Q: How can a binder grip a helical surface where greasy side chains lie among charged ones? The target is a type I restriction modification DNA specificity domain-containing protein from Alphaproteobacteria, and the binder is a two-helix minibinder.

Target sequence: MPYRLADVCNVLSGFTARERLEEDAGGVLTIQMRDVTDSATVNPALLMKSTFGGAMERYLAGAGDVVFRSRGERNAAAYLDDRFVEPAVAVLPILILRPKAGVVPEYLAWAINRPEAQRHFDSDARGATIRMIPKASIESLVLEIPDVATQKKVAKIDALSRREAELTMELMEMRRQLIAYCLQSQIKNVPDNGKAGRK

Starting binder: SSSHFSRVILFLLKIVEIRIERLQVLIDLFSEFGGSAESQKEIAKGLKQALKEAKEAKKVIKKEEKKADDDDDD

The predicted pose of the binder on its target:
Amino acid sequence: MPYRLADVCNVLSGFTARERLEEDAGGVLTIQMRDVTDSATVNPALLMKSTFGGAMERYLAGAGDVVFRSRGERNAAAYLDDRFVEPAVAVLPILILRPKAGVVPEYLAWAINRPEAQRHFDSDARGATIRMIPKASIESLVLEIPDVATQKKVAKIDALSRREAELTMELMEMRRQLIAYCLQSQIKNVPDNGKAGRK
Amino acid sequence: SSSHFSRVILFLLKIVEIRIERLQVLIDLFSEFGGSAESQKEIAKGLKQALKEAKEAKKVIKKEEKKADDDDDD
Repeated sequence: MPYRLADVCNVLSGFTARERLEEDAGGVLTIQMRDVTDSATVNPALLMKSTFGGAMERYLAGAGDVVFRSRGERNAAAYLDDRFVEPAVAVLPILILRPKAGVVPEYLAWAINRPEAQRHFDSDARGATIRMIPKASIESLVLEIPDVATQKKVAKIDALSRREAELTMELMEMRRQLIAYCLQSQIKNVPDNGKAGRK
Repeated sequence: SSSHFSRVILFLLKIVEIRIERLQVLIDLFSEFGGSAESQKEIAKGLKQALKEAKEAKKVIKKEEKKADDDDDD
């Protein structure tokens, strides 16, 4: 059934950083634009920690939330899974999409990353120099929200497909390294002056 | 080296296990749509055949894994 995104999740702005963020190992996990990629997930082990003044609590995202990159050419969504044992501050232009009951975060991220959703954002994009997706465009996105069991299956298939792609790329590189090793081993005893052993 | 070959086999095993799991979820998804139509029956048949083939591929990869372990034992 079609729904507007604003009807099925809360759309929250990220924290406005007035100054450059500085690494602080005693600080709070911090999600920036570079942390939201085409992988559809955010890895908390790769996040910097920073110290925030003021009321940062309303900008905290954690397991079950989706973050959305509203600026630039890539307007990717990524979900926060149970690896987030502690919350992270989302910094503008990251938006927090907090699913309501009946919406699976992994499914929401998948739906936002689909070509149809991306075309919707493209039609509303602003700024010739720095491309920006207005919050209203995100809120007005129309999504199909099937039952939870179907959402989980769709999301699982997508996650397994992404994991397979990652492993396949690693396998191709390892295979290339193996072939290079075997070829080098074959040429170690090539005779001088171009005479090559046959076999 | 044998460690490169063993790592290649390990990744192949991981990949085929992911393919098997994905096929199982796809089969479950299509069965929930109650496909009595001819096209749904053909899709389900194709998915079940793909699952059988993936499981057979997994067996071959496991045999190669055991060969690599035996070669390392010296």

A: It has to cover leucines, isoleucine and methionine while accommodating the charges beside them. Its first helix lies along the target from K153 to L178; residues numbered 150 and above are the target's, and lower numbers the binder's. Every structure and outcome here is computed, and none is measured.

Q: What happens with H to E at position 4, R to E at position 19 and L to A at position 26?

A: A large predicted loss, with no reliable placement on the target. R19 forms a salt bridge with the target's E164, which glutamate would probably repel, and alanine offers I157 less surface than L26 does. H4 only grazes Q177 and L178.

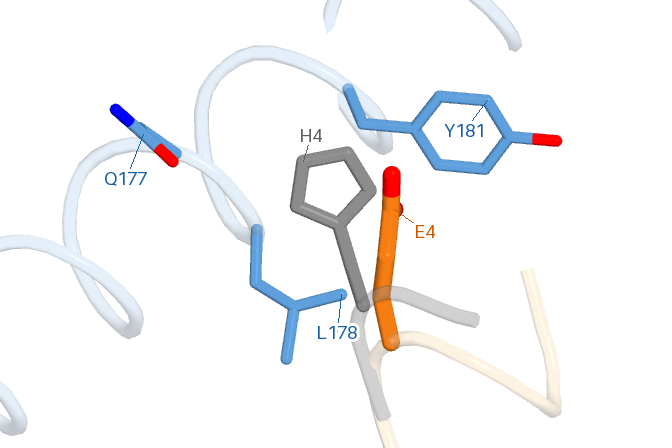
H to E at position 4 near Q177, L178 and Y181, with the old side chain gray, the new one orange and target residues blue. Dashes in these pictures mark polar contacts in a single prediction; some don't hold up in repeat predictions, and the text doesn't count them.

Q: And I to V at position 15, R to F at position 19 and E to K at position 32?

A: The modelled interface deteriorates sharply, leaving the docking uncertain. The mutations remove the partners in salt bridges to E164 and K153 and shorten a side chain resting on L167 and L171. Any could contribute.

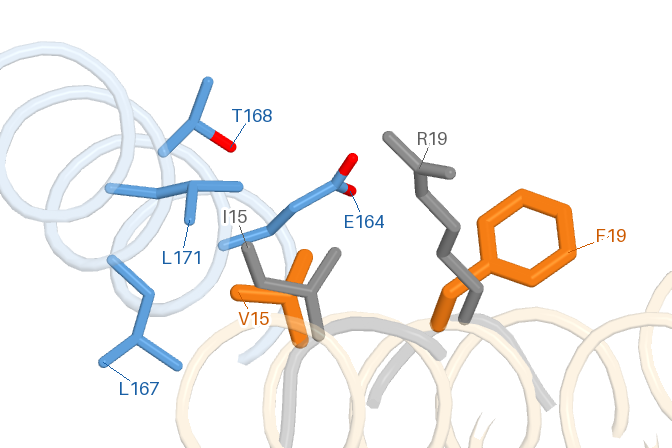
R to F at position 19 and I to V at position 15, overlaid on the earlier pose near E164, L167 and L171.

Q: How about V to I at position 8, R to Q at position 22 and L to Y at position 26?

A: This mutant is far inferior by the score and has no dependable pose. V8 touches L171, and L26 touches I157. R22 hydrogen-bonds to S161 and pairs with E164, so losing its charge may be costly.

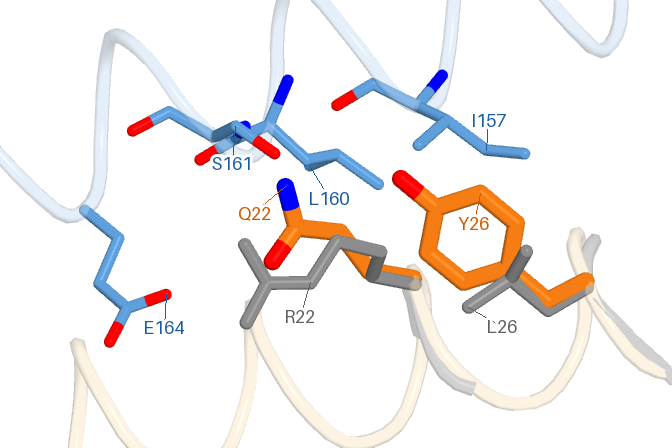
R to Q at position 22 and L to Y at position 26, overlaid on the earlier pose near I157, S161 and E164.

Q: What about K to Y at position 14, I to L at position 15, E to V at position 21 and L to E at position 29?

A: It is much less likely to bind, by the model, which cannot place it confidently. Removing K14 should ease repulsion from R163, but E21's salt bridge to K156 goes too, and the side chains against L167, L171 and K153 change.

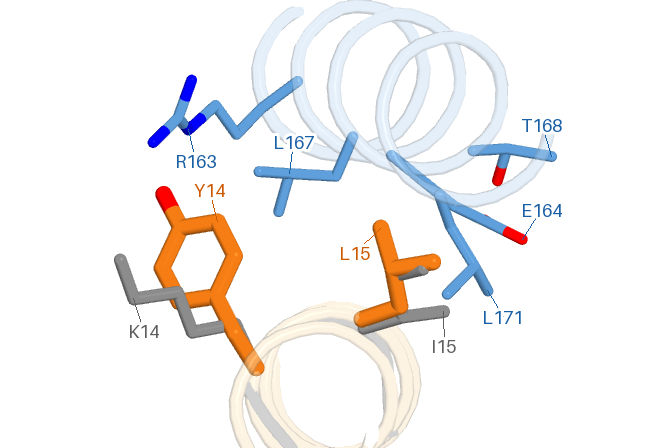
I to L at position 15 and K to Y at position 14, overlaid on the earlier pose near R163, L167 and L171.

Q: Suppose the mutations are H to L at position 4, V to I at position 8 and R to K at position 22?

A: A predicted gain makes this the best design so far. L4 settles against M174, Q177 and L178, and I8 reaches beyond L171 to M174, R175 and L178. K22 keeps the bonds to S161 and E164. Fuller coverage of the greasy patch plausibly helps, though I8 does not rescue the earlier mutant containing it.

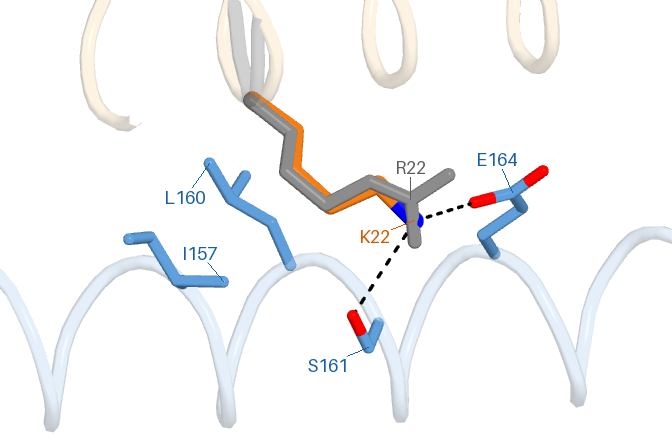
R to K at position 22 beside I157, L160, S161 and E164.

Q: From there, what of S to M at position 1, F to R at position 11 and R to K at position 19?

A: The result is inferior by the score and is set aside. M1 gains packing against L178 and Y181, and K19 still pairs with E164. R11 bridges to E170 and touches L171, but gives up F11's contact with M174, while I8 loses R175. A charge among these hydrophobic residues may fit poorly.

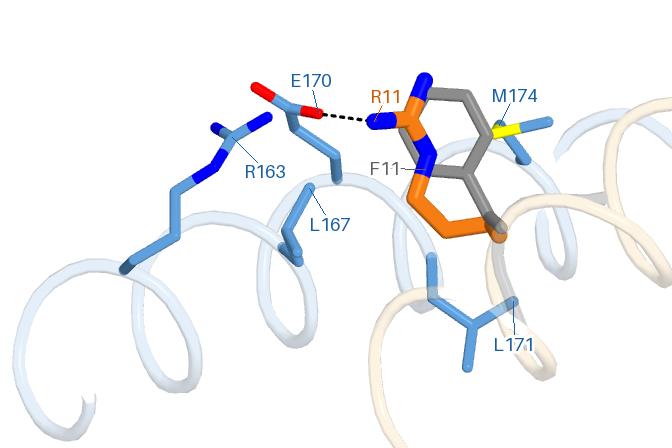
F to R at position 11 near L167, E170, L171 and M174.

Q: And I to T at position 8, E to W at position 21 and K to Y at position 22?

A: The predicted loss is large, and no trustworthy pose emerges. Threonine puts a hydroxyl where I8 meets the greasy patch, and the aromatic rings cannot reproduce the salt bridges to K156 and E164.

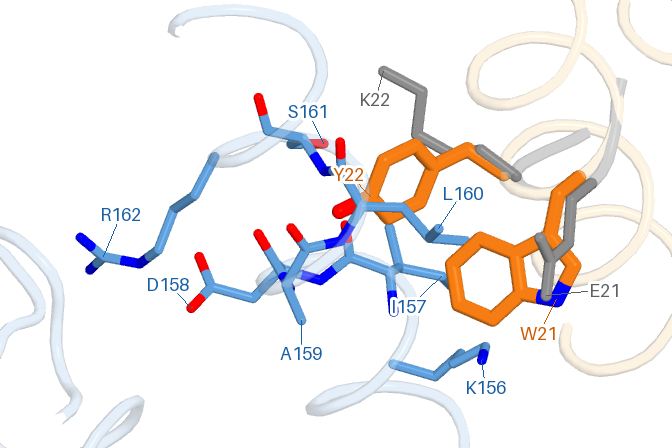
K to Y at position 22 and E to W at position 21, overlaid on the earlier pose near K156, I157, L160 and S161.

Q: What comes of R to Q at position 19, V to I at position 25, F to L at position 33 and D to A at position 72?

A: The modelled interface improves, and this becomes the best design so far. Q19 replaces the salt bridge to E164 with a hydrogen bond, and the larger I25 adds K156 to its contacts with K153 and I157. The gain comes despite E21 losing its bridge to K156 and K22 leaving I157. Positions 33 and 72 make no lasting contact.

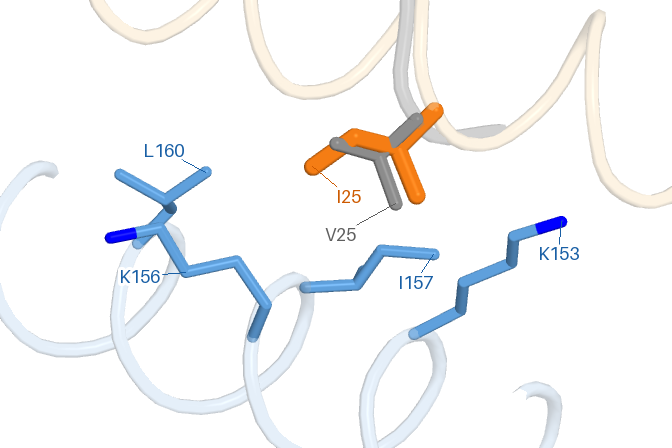
V to I at position 25 near K153, K156 and I157.

Q: Building on that, what about F to T at position 11, L to E at position 12 and G to D at position 34?

A: This mutant is more likely to bind, by the model, and takes over as the best design so far. T11 keeps L167 and M174, trading E170 for L171. E12 still lies against L171 and adds a salt bridge to R175. Loop residue D34 has no steady target partner. Credit cannot be divided among them.

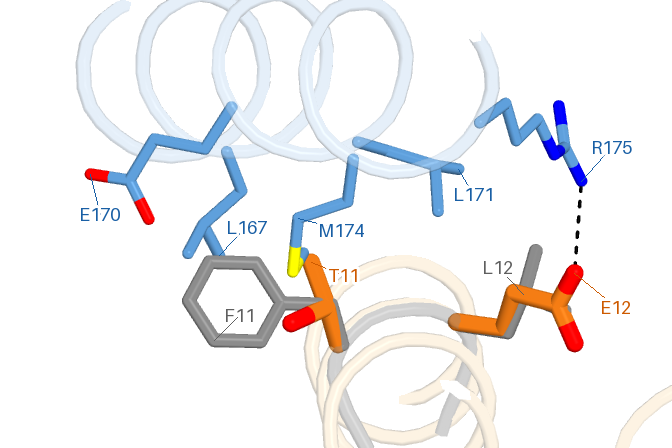
F to T at position 11 and L to E at position 12 near L167, L171, M174 and R175.

Q: And F to L at position 5, F to W at position 30, E to A at position 32 and S to E at position 39?

A: It is about level by the score and is not kept. F5's faint contact with L178 and E32's salt bridge to K153 disappear, suggesting neither is essential. Positions 30 and 39 stay off the interface.

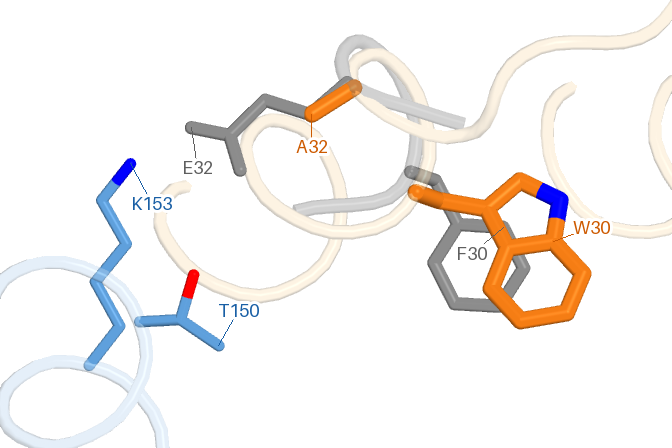
E to A at position 32 and F to W at position 30, with T150 and K153.

Q: What about G to A at position 46, A to H at position 54 and D to A at position 73?

A: There is no appreciable predicted change, so nothing carries forward. All lie in the binder's second helix, without stable target contacts before or after.

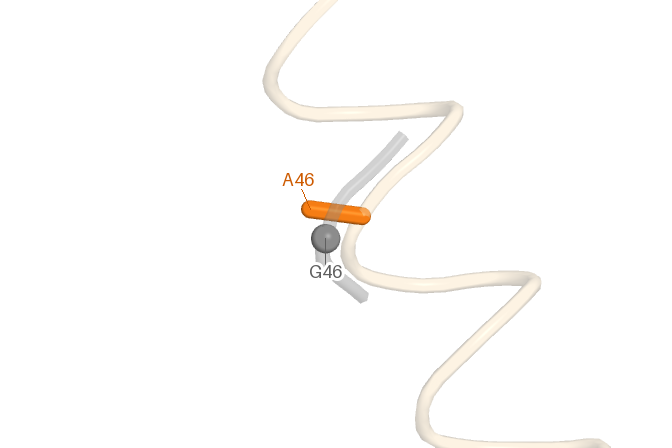
G to A at position 46, with no target residue close enough to draw.

Q: And L to A at position 10, K to R at position 41 and E to Q at position 65?

A: The modelled interface holds steady, and the best design so far stands. None of these positions engages the target, although S1 loses its contact with Y181.

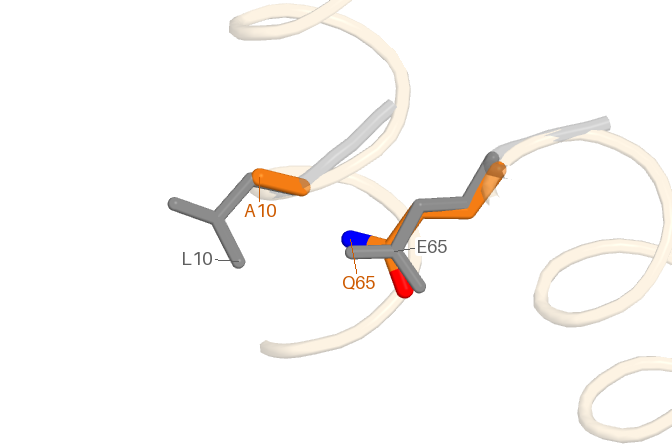
L to A at position 10 and E to Q at position 65, with no target residue near enough to show.

Q: How do S to F at position 1, R to F at position 7, T to I at position 11 and I to D at position 18 fare?

A: They bring a large predicted loss and an unresolved pose. I18 nestles against L160, R163 and E164, where aspartate would remove hydrophobic surface and bring acid near acid. That is one possible cause, since the residues meeting Y181, M174 and L171 also change.

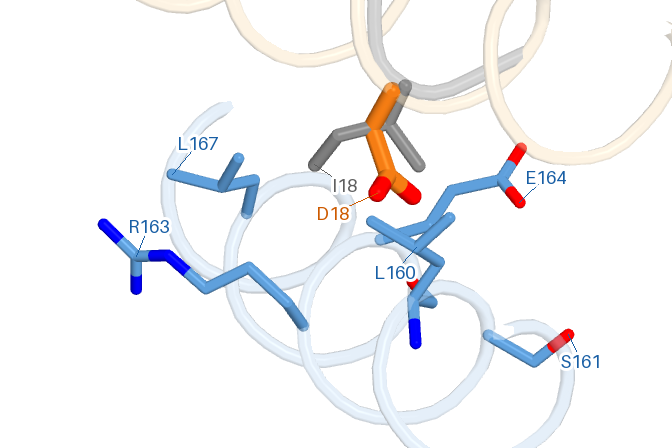
I to D at position 18, overlaid on the earlier pose near L160, R163 and E164.

Q: What about L to Y at position 4, E to A at position 12, I to M at position 15 and K to Y at position 22?

A: The modelled interface deteriorates greatly. Y4 hydrogen-bonds to Q177 but leaves L178, and A12 loses both L171 and R175. M15 adds T168. Y22 hydrogen-bonds to E164, giving up the salt bridge and the bond to S161. The new contacts apparently cannot compensate.

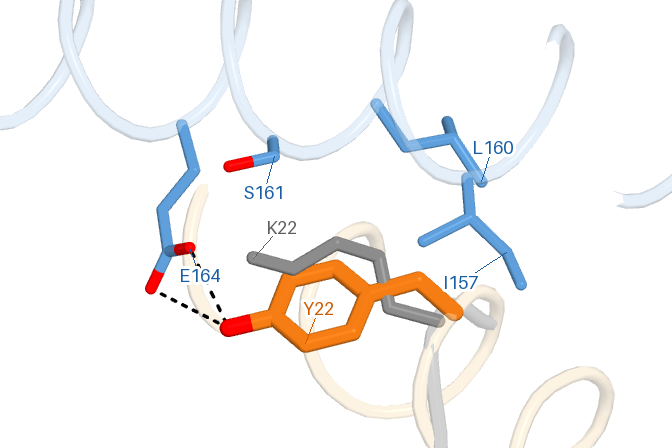
K to Y at position 22 near I157, L160, S161 and E164.

Q: And I to L at position 8, E to F at position 21 and L to Q at position 29?

A: By the score, this is far inferior. L8 keeps L171 and R175 but loses M174 and L178, suggesting that shape matters as well as greasiness. F21 adds K156, which I25 loses, and Q29 only brushes K153, against which L29 rests.

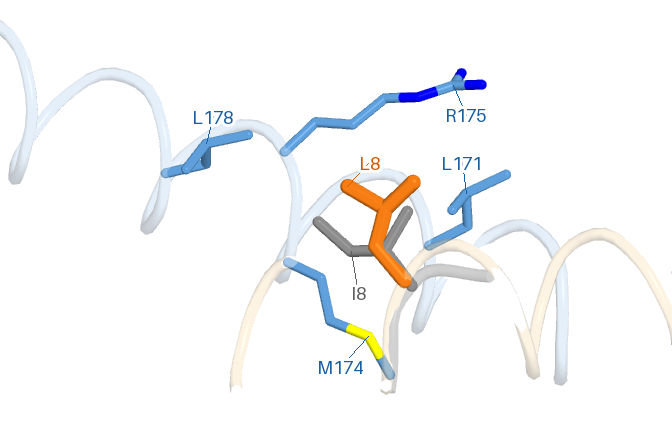
I to L at position 8 near L171, M174, R175 and L178.

Q: What follows from F to L at position 5, E to R at position 12 and K to I at position 14?

A: By the model it is about as likely to bind, and it is not adopted. L5 rests on L178. R12 keeps L171 but faces the like charge of R175, while I14 keeps L167 and removes a like charge beside R163. These effects may cancel, or each may be small.

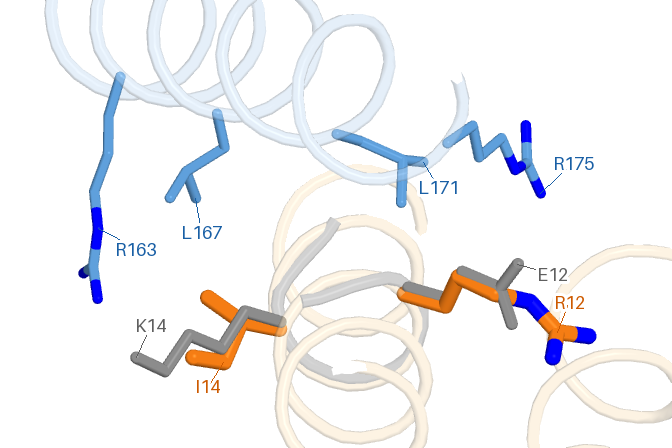
E to R at position 12 and K to I at position 14 near R163, L167, L171 and R175.

Q: And I to L at position 15, I to V at position 18, E to R at position 21 and L to F at position 29?

A: Neither a predicted gain nor a loss results, so the best design so far remains. L15 keeps L167 and swaps L171 for E164, V18 and R21 retain their predecessors' contacts, and F29 adds T150. K22 loses its hydrogen bond to S161, which therefore seems dispensable here.

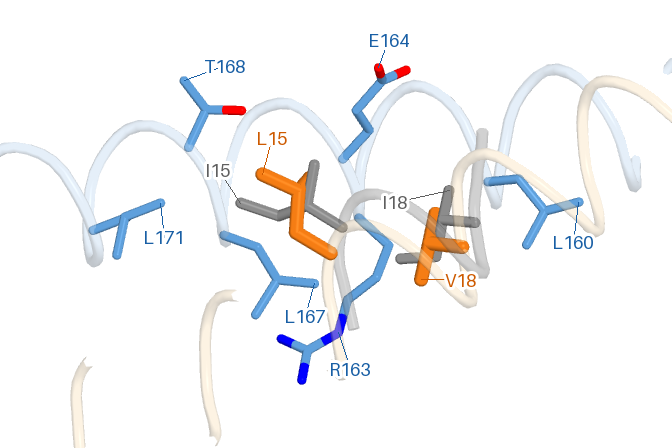
I to V at position 18 and I to L at position 15 near L160, E164, L167 and L171.

Q: Which design is best overall?

A: The ninth mutant, which is far superior to the start by the score and has a confidently predicted interface. It carries L4, I8, T11, E12, Q19, K22, I25, L33, D34 and A72.

Final binder: SSSLFSRIILTELKIVEIQIEKLQILIDLFSELDGSAESQKEIAKGLKQALKEAKEAKKVIKKEEKKADDDADD

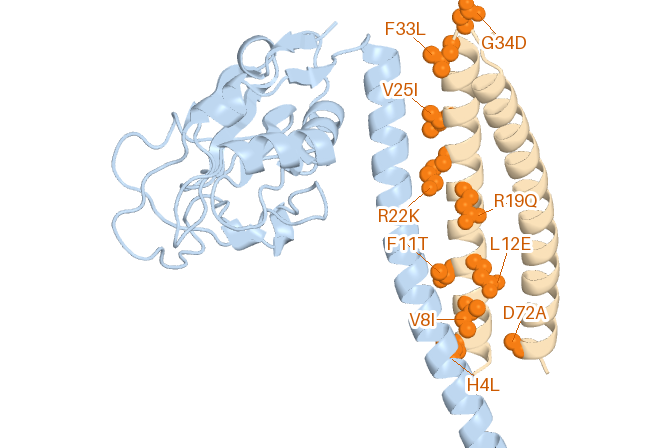
The final complex, with the target pale blue, the binder pale orange and side chains that differ from the start as orange spheres.

Q: What does this target want from a binder?

A: The predictions favor a hydrophobic stripe along the first helix: L4 and I8 over M174 and L178, I15 on L167, I18 on L160, and I25, L26 and L29 by I157 and K153. Compact T11 suits the patch around L171. Conservative swaps at 15 and 18, and phenylalanine at 29, can be tolerated.

At the target's E164, they favor a positive residue at 22 and a hydrogen-bond donor such as glutamine at 19. E12 pairs with R175, though that bridge and E32's appear optional, and the tested second-helix positions seem permissive.

Because mutations come in groups, the cautions are inferences: avoid acids at 18 and 19, uncharged residues at 22, threonine or leucine at 8, arginine at 11 and polar residues at 29.